The target is a DUF1465 family protein from Sphingomonas.

Target sequence: MHRHLIESVYSEAMVLADEMRHYCEHQSPIDAAHLDPMTGVLLSCESLRLTTRLMHLLAWLLGHRAWAAGEVDSGPGRLPALPETSDSVRLRLPDAARALIAIGEALYRRAGALDVAMIAGPRPASPARALQQRLAVDLRG

Starting nanobody binder, numbered sequentially along the chain: QVQLVESGGGLVQAGGSLRLSCAASGSISSAYRVGWYRQAPGKQRELVAAIILGDYTAYADSVKGRFTLSRDNAKNTVYLQMNSLKPEDTAVYYCNVRNGDEYWGQGTQVTVSS

This is the structural model for those sequences.
Amino acid sequence: MHRHLIESVYSEAMVLADEMRHYCEHQSPIDAAHLDPMTGVLLSCESLRLTTRLMHLLAWLLGHRAWAAGEVDSGPGRLPALPETSDSVRLRLPDAARALIAIGEALYRRAGALDVAMIAGPRPASPARALQQRLAVDLRG
Amino acid sequence: QVQLVESGGGLVQAGGSLRLSCAASGSISSAYRVGWYRQAPGKQRELVAAIILGDYTAYADSVKGRFTLSRDNAKNTVYLQMNSLKPEDTAVYYCNVRNGDEYWGQGTQVTVSS
């Protein structure tokens, strides 16, 4: 159950990262040229905040994927809580930047809900590790 | 491969309306960006409107409130309804789809006279 949800969030996170790269390389300079200097700085700061959010999200997702594949002995730690951009700031930004921020925040909230759900339920060992452990016990016994 | 064919461009008076259509040769329902860009002579190609990750629609500030992006997944077609057109909207408009690879149409000219 959770593996499917992790893969879905991972796919969306990778797409968002690529769309953010595209925005920063091709559209952000165009948008910034139409902004006053204060709003231009704000756009740069909020772009960095979104990049940071994506880095935390991807690290957490990759940790779960590595655990599910049996490449590591334990899943990642908890997903860090990160503050969301205020409405007053968000409304000052170009619409494309606002959309990317909203997508990133929504995706992070989904990952956060999944993080909580994985704590509340039974915590199985890695499927591959569980099999290896059972085989080791059987061979001794 | 996705091929994109734009239609609906033309000459229109300021304050008028046009509806651009972009027919895709393949499914656009799974595309992670579908929309329209434009390029005026001597300027960089810029975003007009796009649906991102299926859920979010972004508009350039200069067109917000006047242009509406929509799509019909059953027809693999994306539309740009352009109302209250201004001479500053004059450009070649390009349909754009991204789904791992990026696809562009040939462009359709929109000219808004004063």
């Amino acid at each position: 159950m959770h593996r499917h949800l992790i893969e879905s969030v991972y796919s969306e996170a990778m797409v968002l990262a690529d769309e953010m790269r595209h925005y920063c390389e091709h559209q952000s300079p165009i948008d910034a040229a139409h902004l006053d200097p204060m709003t231009g700085v704000l756009l740069s700061c909020e772009s960095l905040r979104l990049t940071t959010r994506l880095m935390h999200l991807l690290a957490w997702l990759l940790g779960h994927r590595a655990w599910a594949a049996g490449e590591v002995d334990s899943g990642p730690g908890r997903l860090p809580a990160l503050p969301e951009t205020s409405d007053s700031v968000r409304l000052r930004l170009p619409d494309a930047a606002r959309a990317l921020i909203a997508i990133g925040e929504a995706l992070y909230r989904r990952a956060g809900a999944l993080d909580v759900a994985m704590i509340a339920g039974p915590r199985p060992a890695s499927p591959a590790r569980a099999l290896q452990q059972r085989l080791a016990v059987d061979l001794r016994g | 491969q996705v091929q994109l064919v734009e239609s609906g461009g033309g000459l229109v008076q300021a304050g008028g309306s046009l509806r651009l259509s972009c027919a895709a040769s393949g499914s656009i329902s799974s595309a992670y960006r579908v929309g329209w860009y434009r390029q005026a002579p001597g300027k960089q190609r810029e975003l007009v409107a796009a649906i991102i990750l299926g859920d979010y629609t972004a508009y350039a500030d200069s067109v917000k409130g006047r242009f509406t992006l929509s799509r019909d997944n059953a027809k693999n077609t994306v539309y740009l309804q352009m109302n209250s057109l201004k001479p500053e909207d004059t450009a070649v408009y390009y349909c754009n789809v991204r789904n791992g690879d990026e696809y562009w149409g040939q462009g359709t000219q929109v000219t808004v006279s004063s």

All structures and binding effects described here are computed estimates, and confirming them would take experiments.

The first variant changes the binder's Y to R at position 59, in CDR2, where the tyrosine makes a backbone hydrogen bond to target D95. It ranks worse than the starting design, which remains the parent. R59 only grazes D95, and binder framework residues E46 and L47 lose their packing on target I30 and Q27, respectively. A positive charge near the aspartate yields no salt bridge, and the scattered losses suggest that the binder shifts on the target.

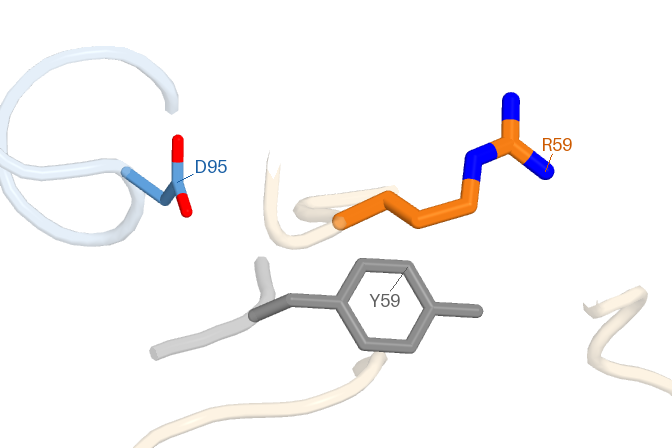
Y to R at binder position 59 beside target D95, with the old side chain in gray, the new one in orange and the target in blue. Each close-up shows one of several predicted models, with close polar atoms joined by dashes; a bond that most other predictions lack is treated as absent in the text.

In CDR1, Y to Q at position 32 replaces a ring that packs against target V15 and E19. Predicted affinity increases, and this variant becomes the parent. Q32 keeps both contacts and adds hydrogen bonds to target D18 and E19, while binder L53 gains packing on E19. A flexible amide that donates hydrogen bonds probably suits these neighboring carboxylates better than a bulky ring does.

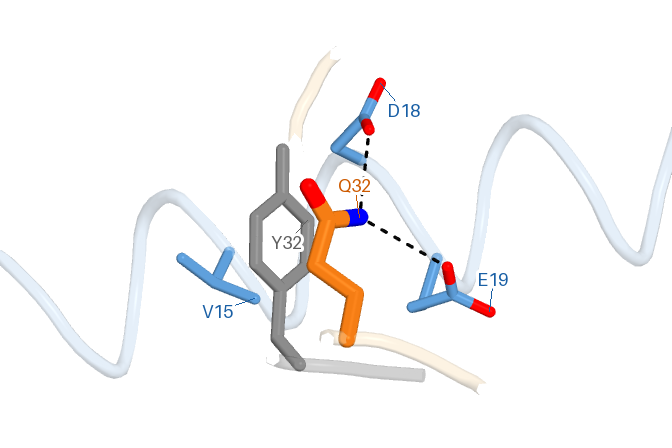
Y to Q at position 32, with target V15, D18 and E19.

Two mutations come next: Y to H at position 56 in CDR2, and D to G at position 101 in CDR3. Y56 packs on target A99, A102 and I103, whereas D101 has no steady contact. The pair is predicted to be beneficial and is carried forward. H56 retains A99 and I103, and G101 stays off the target. Elsewhere, binder Y37 gains a hydrogen bond to target H22, while binder L53 and R98 lose their contacts with E19. A smaller ring may fit better, or removing an aspartate may ease the approach to an acidic patch, but the two effects cannot be separated.

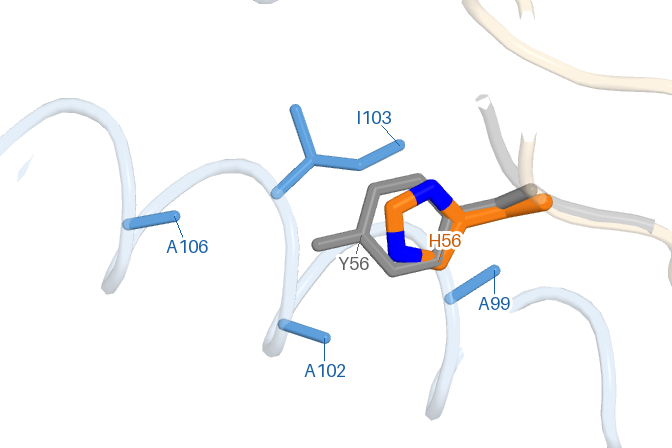
Y to H at position 56, with target A99, A102, I103 and A106.

S to N at binder position 30 alters a CDR1 residue with no lasting target contact. The mutation is predicted to be neutral and is not kept. The asparagine makes no steady contact either, which likely explains why the exchange matters little.

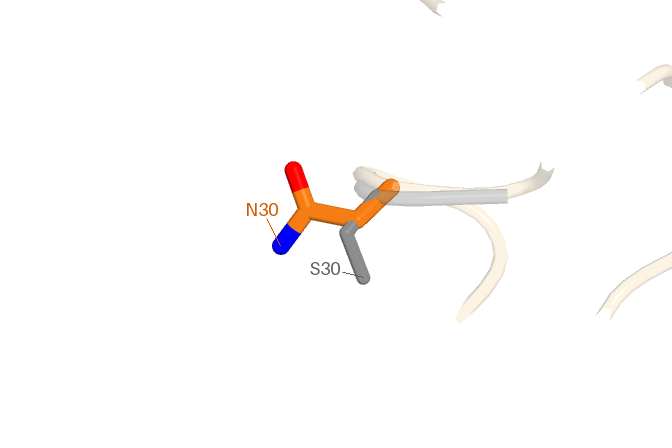
S to N at position 30, with no target residue near enough to be drawn.

In CDR3, N to D at binder position 99 places a negative charge on a residue that does not steadily engage the target. The variant ranks about level with the parent, which is retained. D99 finds no partner, and binder H56 loses its packing on target A99 at no evident cost.

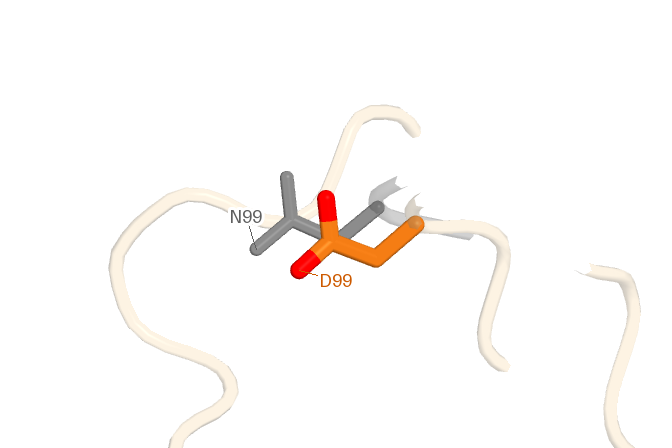
N to D at position 99, with no target residue within drawing distance.

The next variant combines S to A at position 29 in CDR1 with A to V at position 58 in CDR2. S29 has no steady contact, and A58 rests on target D95 and A96. This variant ranks better and takes over as the parent. A29 remains off the interface, V58 holds the same two contacts, and binder I52 gains packing on target L100. Binder H56 and K64 lose packing on target A99 and D95, respectively. Valine may fill the space against the helix more fully, although its effect is not isolated from the mutation at position 29.

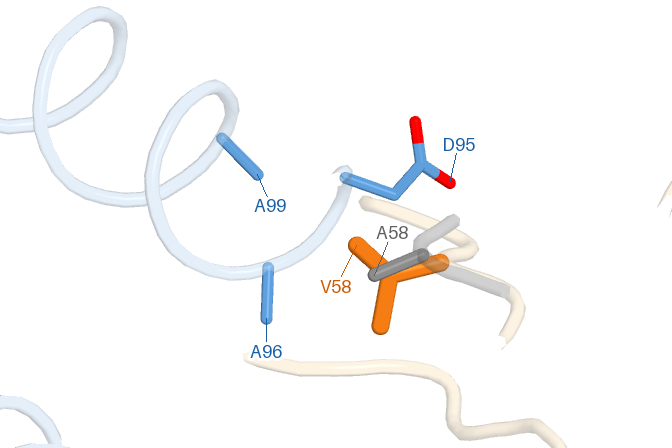
A to V at position 58, with target D95, A96 and A99.

R to K at position 33 is paired with L to F at position 53. R33, in CDR1, packs on target E19 and H22, forming a salt bridge with the former and a hydrogen bond with the latter. L53, in CDR2, lies against target V15, L16, E19 and I103. Predicted affinity decreases sharply, and the parent stands. The variant cannot be placed on the target with confidence. Lysine keeps the charge but may not reproduce arginine's spread of hydrogen bonds, and phenylalanine may crowd the leucine's site; either could be responsible.

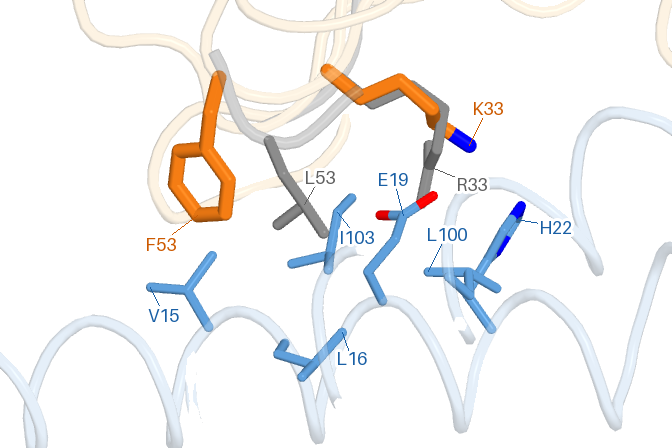
L to F at position 53 and R to K at position 33, overlaid on the parent's pose, with target V15, L16, E19, H22, L100 and I103.

Within CDR2, H to Y at position 56 accompanies Y to S at position 59. In the parent, H56 packs on target I103 and Y59 hydrogen-bonds to target D95 through the backbone. The combination is predicted to be strongly deleterious and is discarded. Both interactions survive the mutations, so the contacts do not explain the loss.

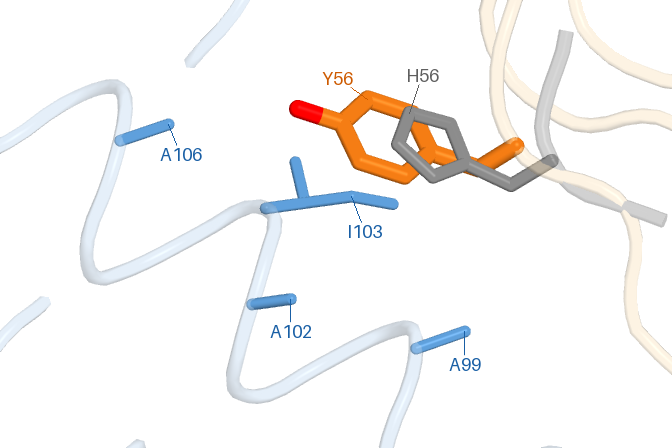
H to Y at position 56, with target A99, A102, I103 and A106.

E to L at binder position 102 replaces a CDR3 glutamate that only brushes target H22. The variant ranks far worse, leaving the parent unchanged. No reliable binding pose emerges. So faint a contact hardly accounts for this, and the glutamate may instead support the loop's conformation or its polar surroundings.

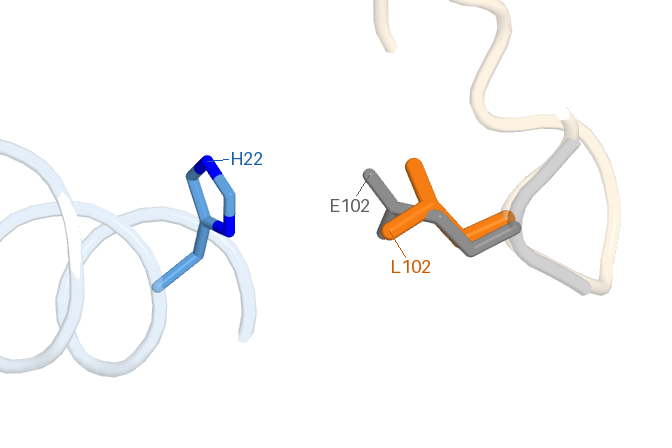
E to L at position 102, overlaid on the parent's pose, with target H22.

Another CDR2 variant carries V to S at position 58 and Y to K at position 59, altering the residue that packs on target D95 and A96 and the one whose backbone bonds to D95. A large decrease in predicted affinity follows, and neither mutation is kept. Both new residues make only marginal contact. Binder R33 loses its packing on target H22, Y37 its hydrogen bond to H22, and E46 its packing on target I30, although binder R98 picks up E19 and H22. As with arginine, a basic residue at position 59 coincides with a looser hold on D95, but the loss of valine's nonpolar bulk may also contribute.

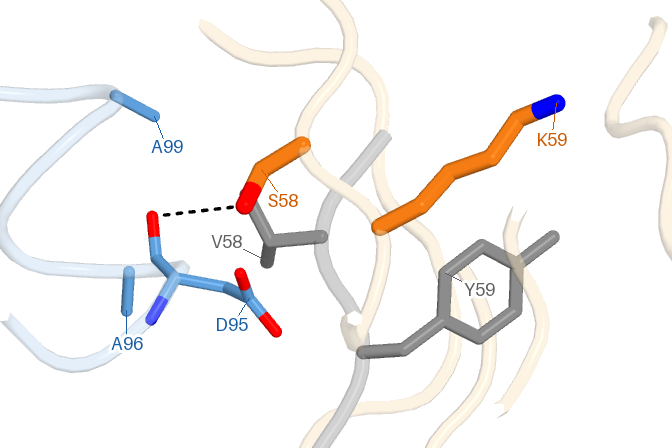
V to S at position 58 and Y to K at position 59, with target D95, A96 and A99.

L to G at position 53 removes the binder side chain that touches target V15, L16, E19 and I103. This is predicted to be highly deleterious, so the parent is kept. The modelled complex has no well-defined pose. Leucine probably serves as a hydrophobic anchor across two helical segments of the target, and glycine would leave that space empty while loosening the loop.

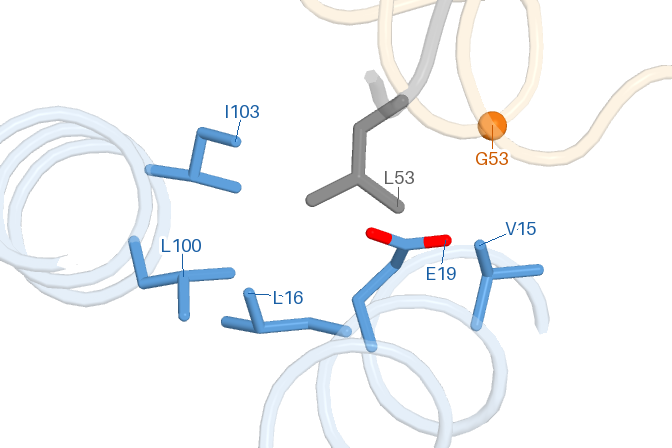
L to G at position 53, with target V15, L16, E19, L100 and I103.

R to G at position 33 is tested with I to V at position 52. R33 engages target E19 and H22, and I52 packs on target L100. The variant ranks far below the parent and is dropped. Its position on the target is uncertain. Losing the arginine's salt bridge and hydrogen bond is a plausible cause, though the shorter valine may also fall short of L100.

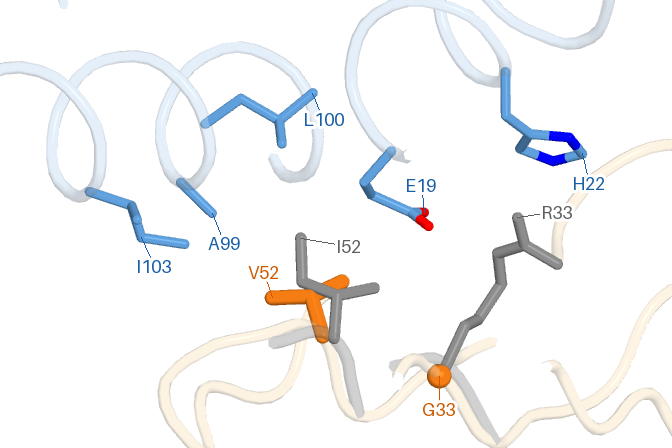
I to V at position 52 and R to G at position 33, overlaid on the parent's pose, with target E19, H22, A99, L100 and I103.

Q to Y at position 32 and H to Y at position 56 restore two starting residues. Q32 packs on target V15 and E19 and hydrogen-bonds to D18 and E19, while H56 touches target I103. Predicted affinity decreases markedly, and the parent stays. Y56 still reaches I103, but Y32 keeps only V15. Binder Y37 loses its bond to target H22, while binder R98 regains a salt bridge with E19. The missing glutamine hydrogen bonds likely matter, given the earlier gain from that mutation alone, though position 56 may share in the loss.

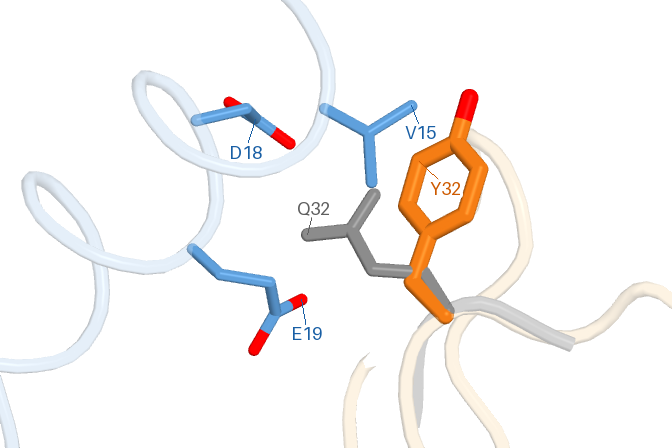
Q to Y at position 32, with target V15, D18 and E19.

R to K at position 33 is now combined with V to L at position 58, changing the binder's contacts with target E19 and H22 and with target D95 and A96. The pair is predicted to be strongly deleterious and is not adopted. No dependable pose is obtained. All three variants lacking R33 share this result, which points to the arginine, but each has a second mutation, and here leucine may be too large for its site.

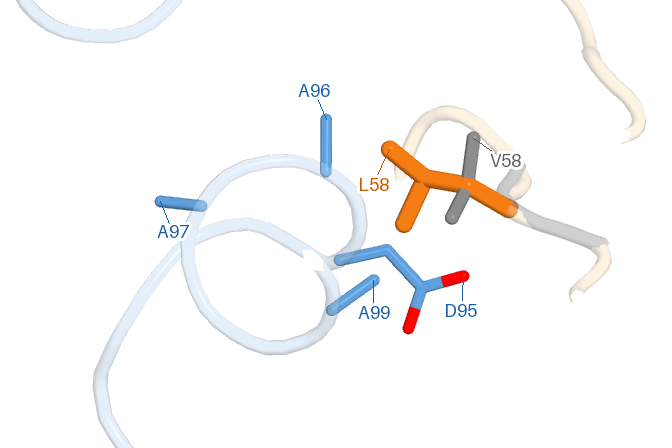
V to L at position 58, overlaid on the parent's pose, with target D95, A96, A97 and A99.

H to N at position 56 and Y to L at position 59 replace the rings of the residues contacting target I103 and D95, respectively. This variant ranks worse, and the parent is retained. N56 still packs on I103, L59 keeps the backbone hydrogen bond, and binder K64 gains packing on D95. These contacts offer no clear reason for the decline.

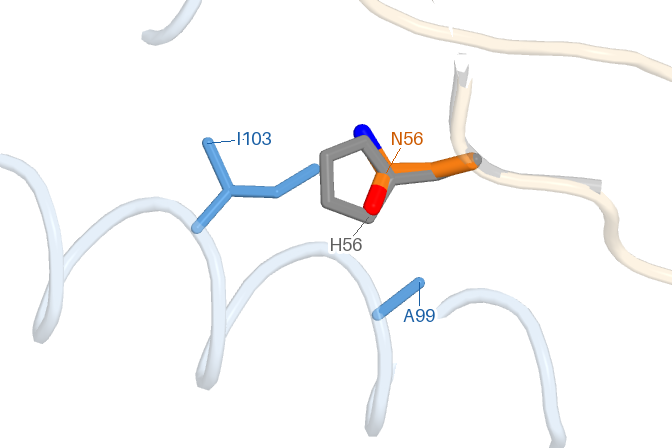
H to N at position 56, with target A99 and I103.

The best design overall carries S to A at position 29, Y to Q at 32, Y to H at 56, A to V at 58 and D to G at 101. It ranks far better than the starting design, and its interface is predicted with confidence.

Final sequence: QVQLVESGGGLVQAGGSLRLSCAASGSIASAQRVGWYRQAPGKQRELVAAIILGDHTVYADSVKGRFTLSRDNAKNTVYLQMNSLKPEDTAVYYCNVRNGGEYWGQGTQVTVSS

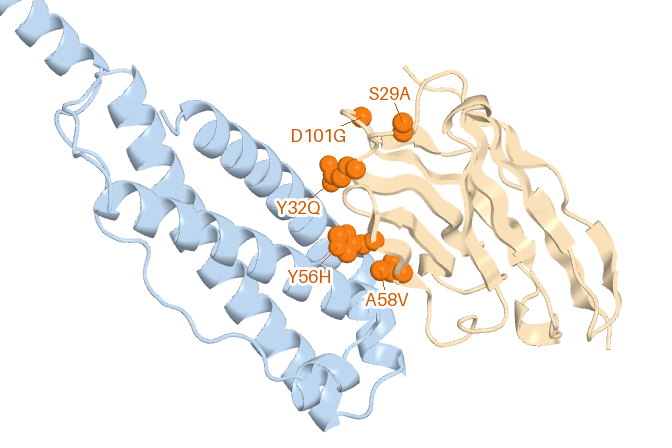
The final complex, with the target in pale blue, the binder in pale orange and the side chains that differ from the start as orange spheres.

Against this target, the predictions favor hydrogen-bond donors and positive charge facing target D18, E19 and H22. Glutamine at binder position 32 has the most direct support, alongside R33, Y37 and the salt bridge from binder R98 to D18. The adjoining nonpolar surface of target V15, L16, L100 and I103 appears to want aliphatic side chains, chiefly L53 with I52 beside it, and a compact H56 at its edge. Around target D95 and A96, the favored arrangement is a small hydrophobic V58, tyrosine at 59 and a salt bridge from K64. Binder framework residues Q44, E46 and L47 extend the interface to target Q27 and I30.

The predictions disfavor tyrosine at binder position 32, glycine at 53, arginine at 59 and leucine at 102. Replacing R33, returning to tyrosine at 56, and placing serine or leucine at 58 also look unfavorable, although each is seen only alongside another mutation. The conservative polar exchanges at binder positions 30 and 99 are predicted to make little difference.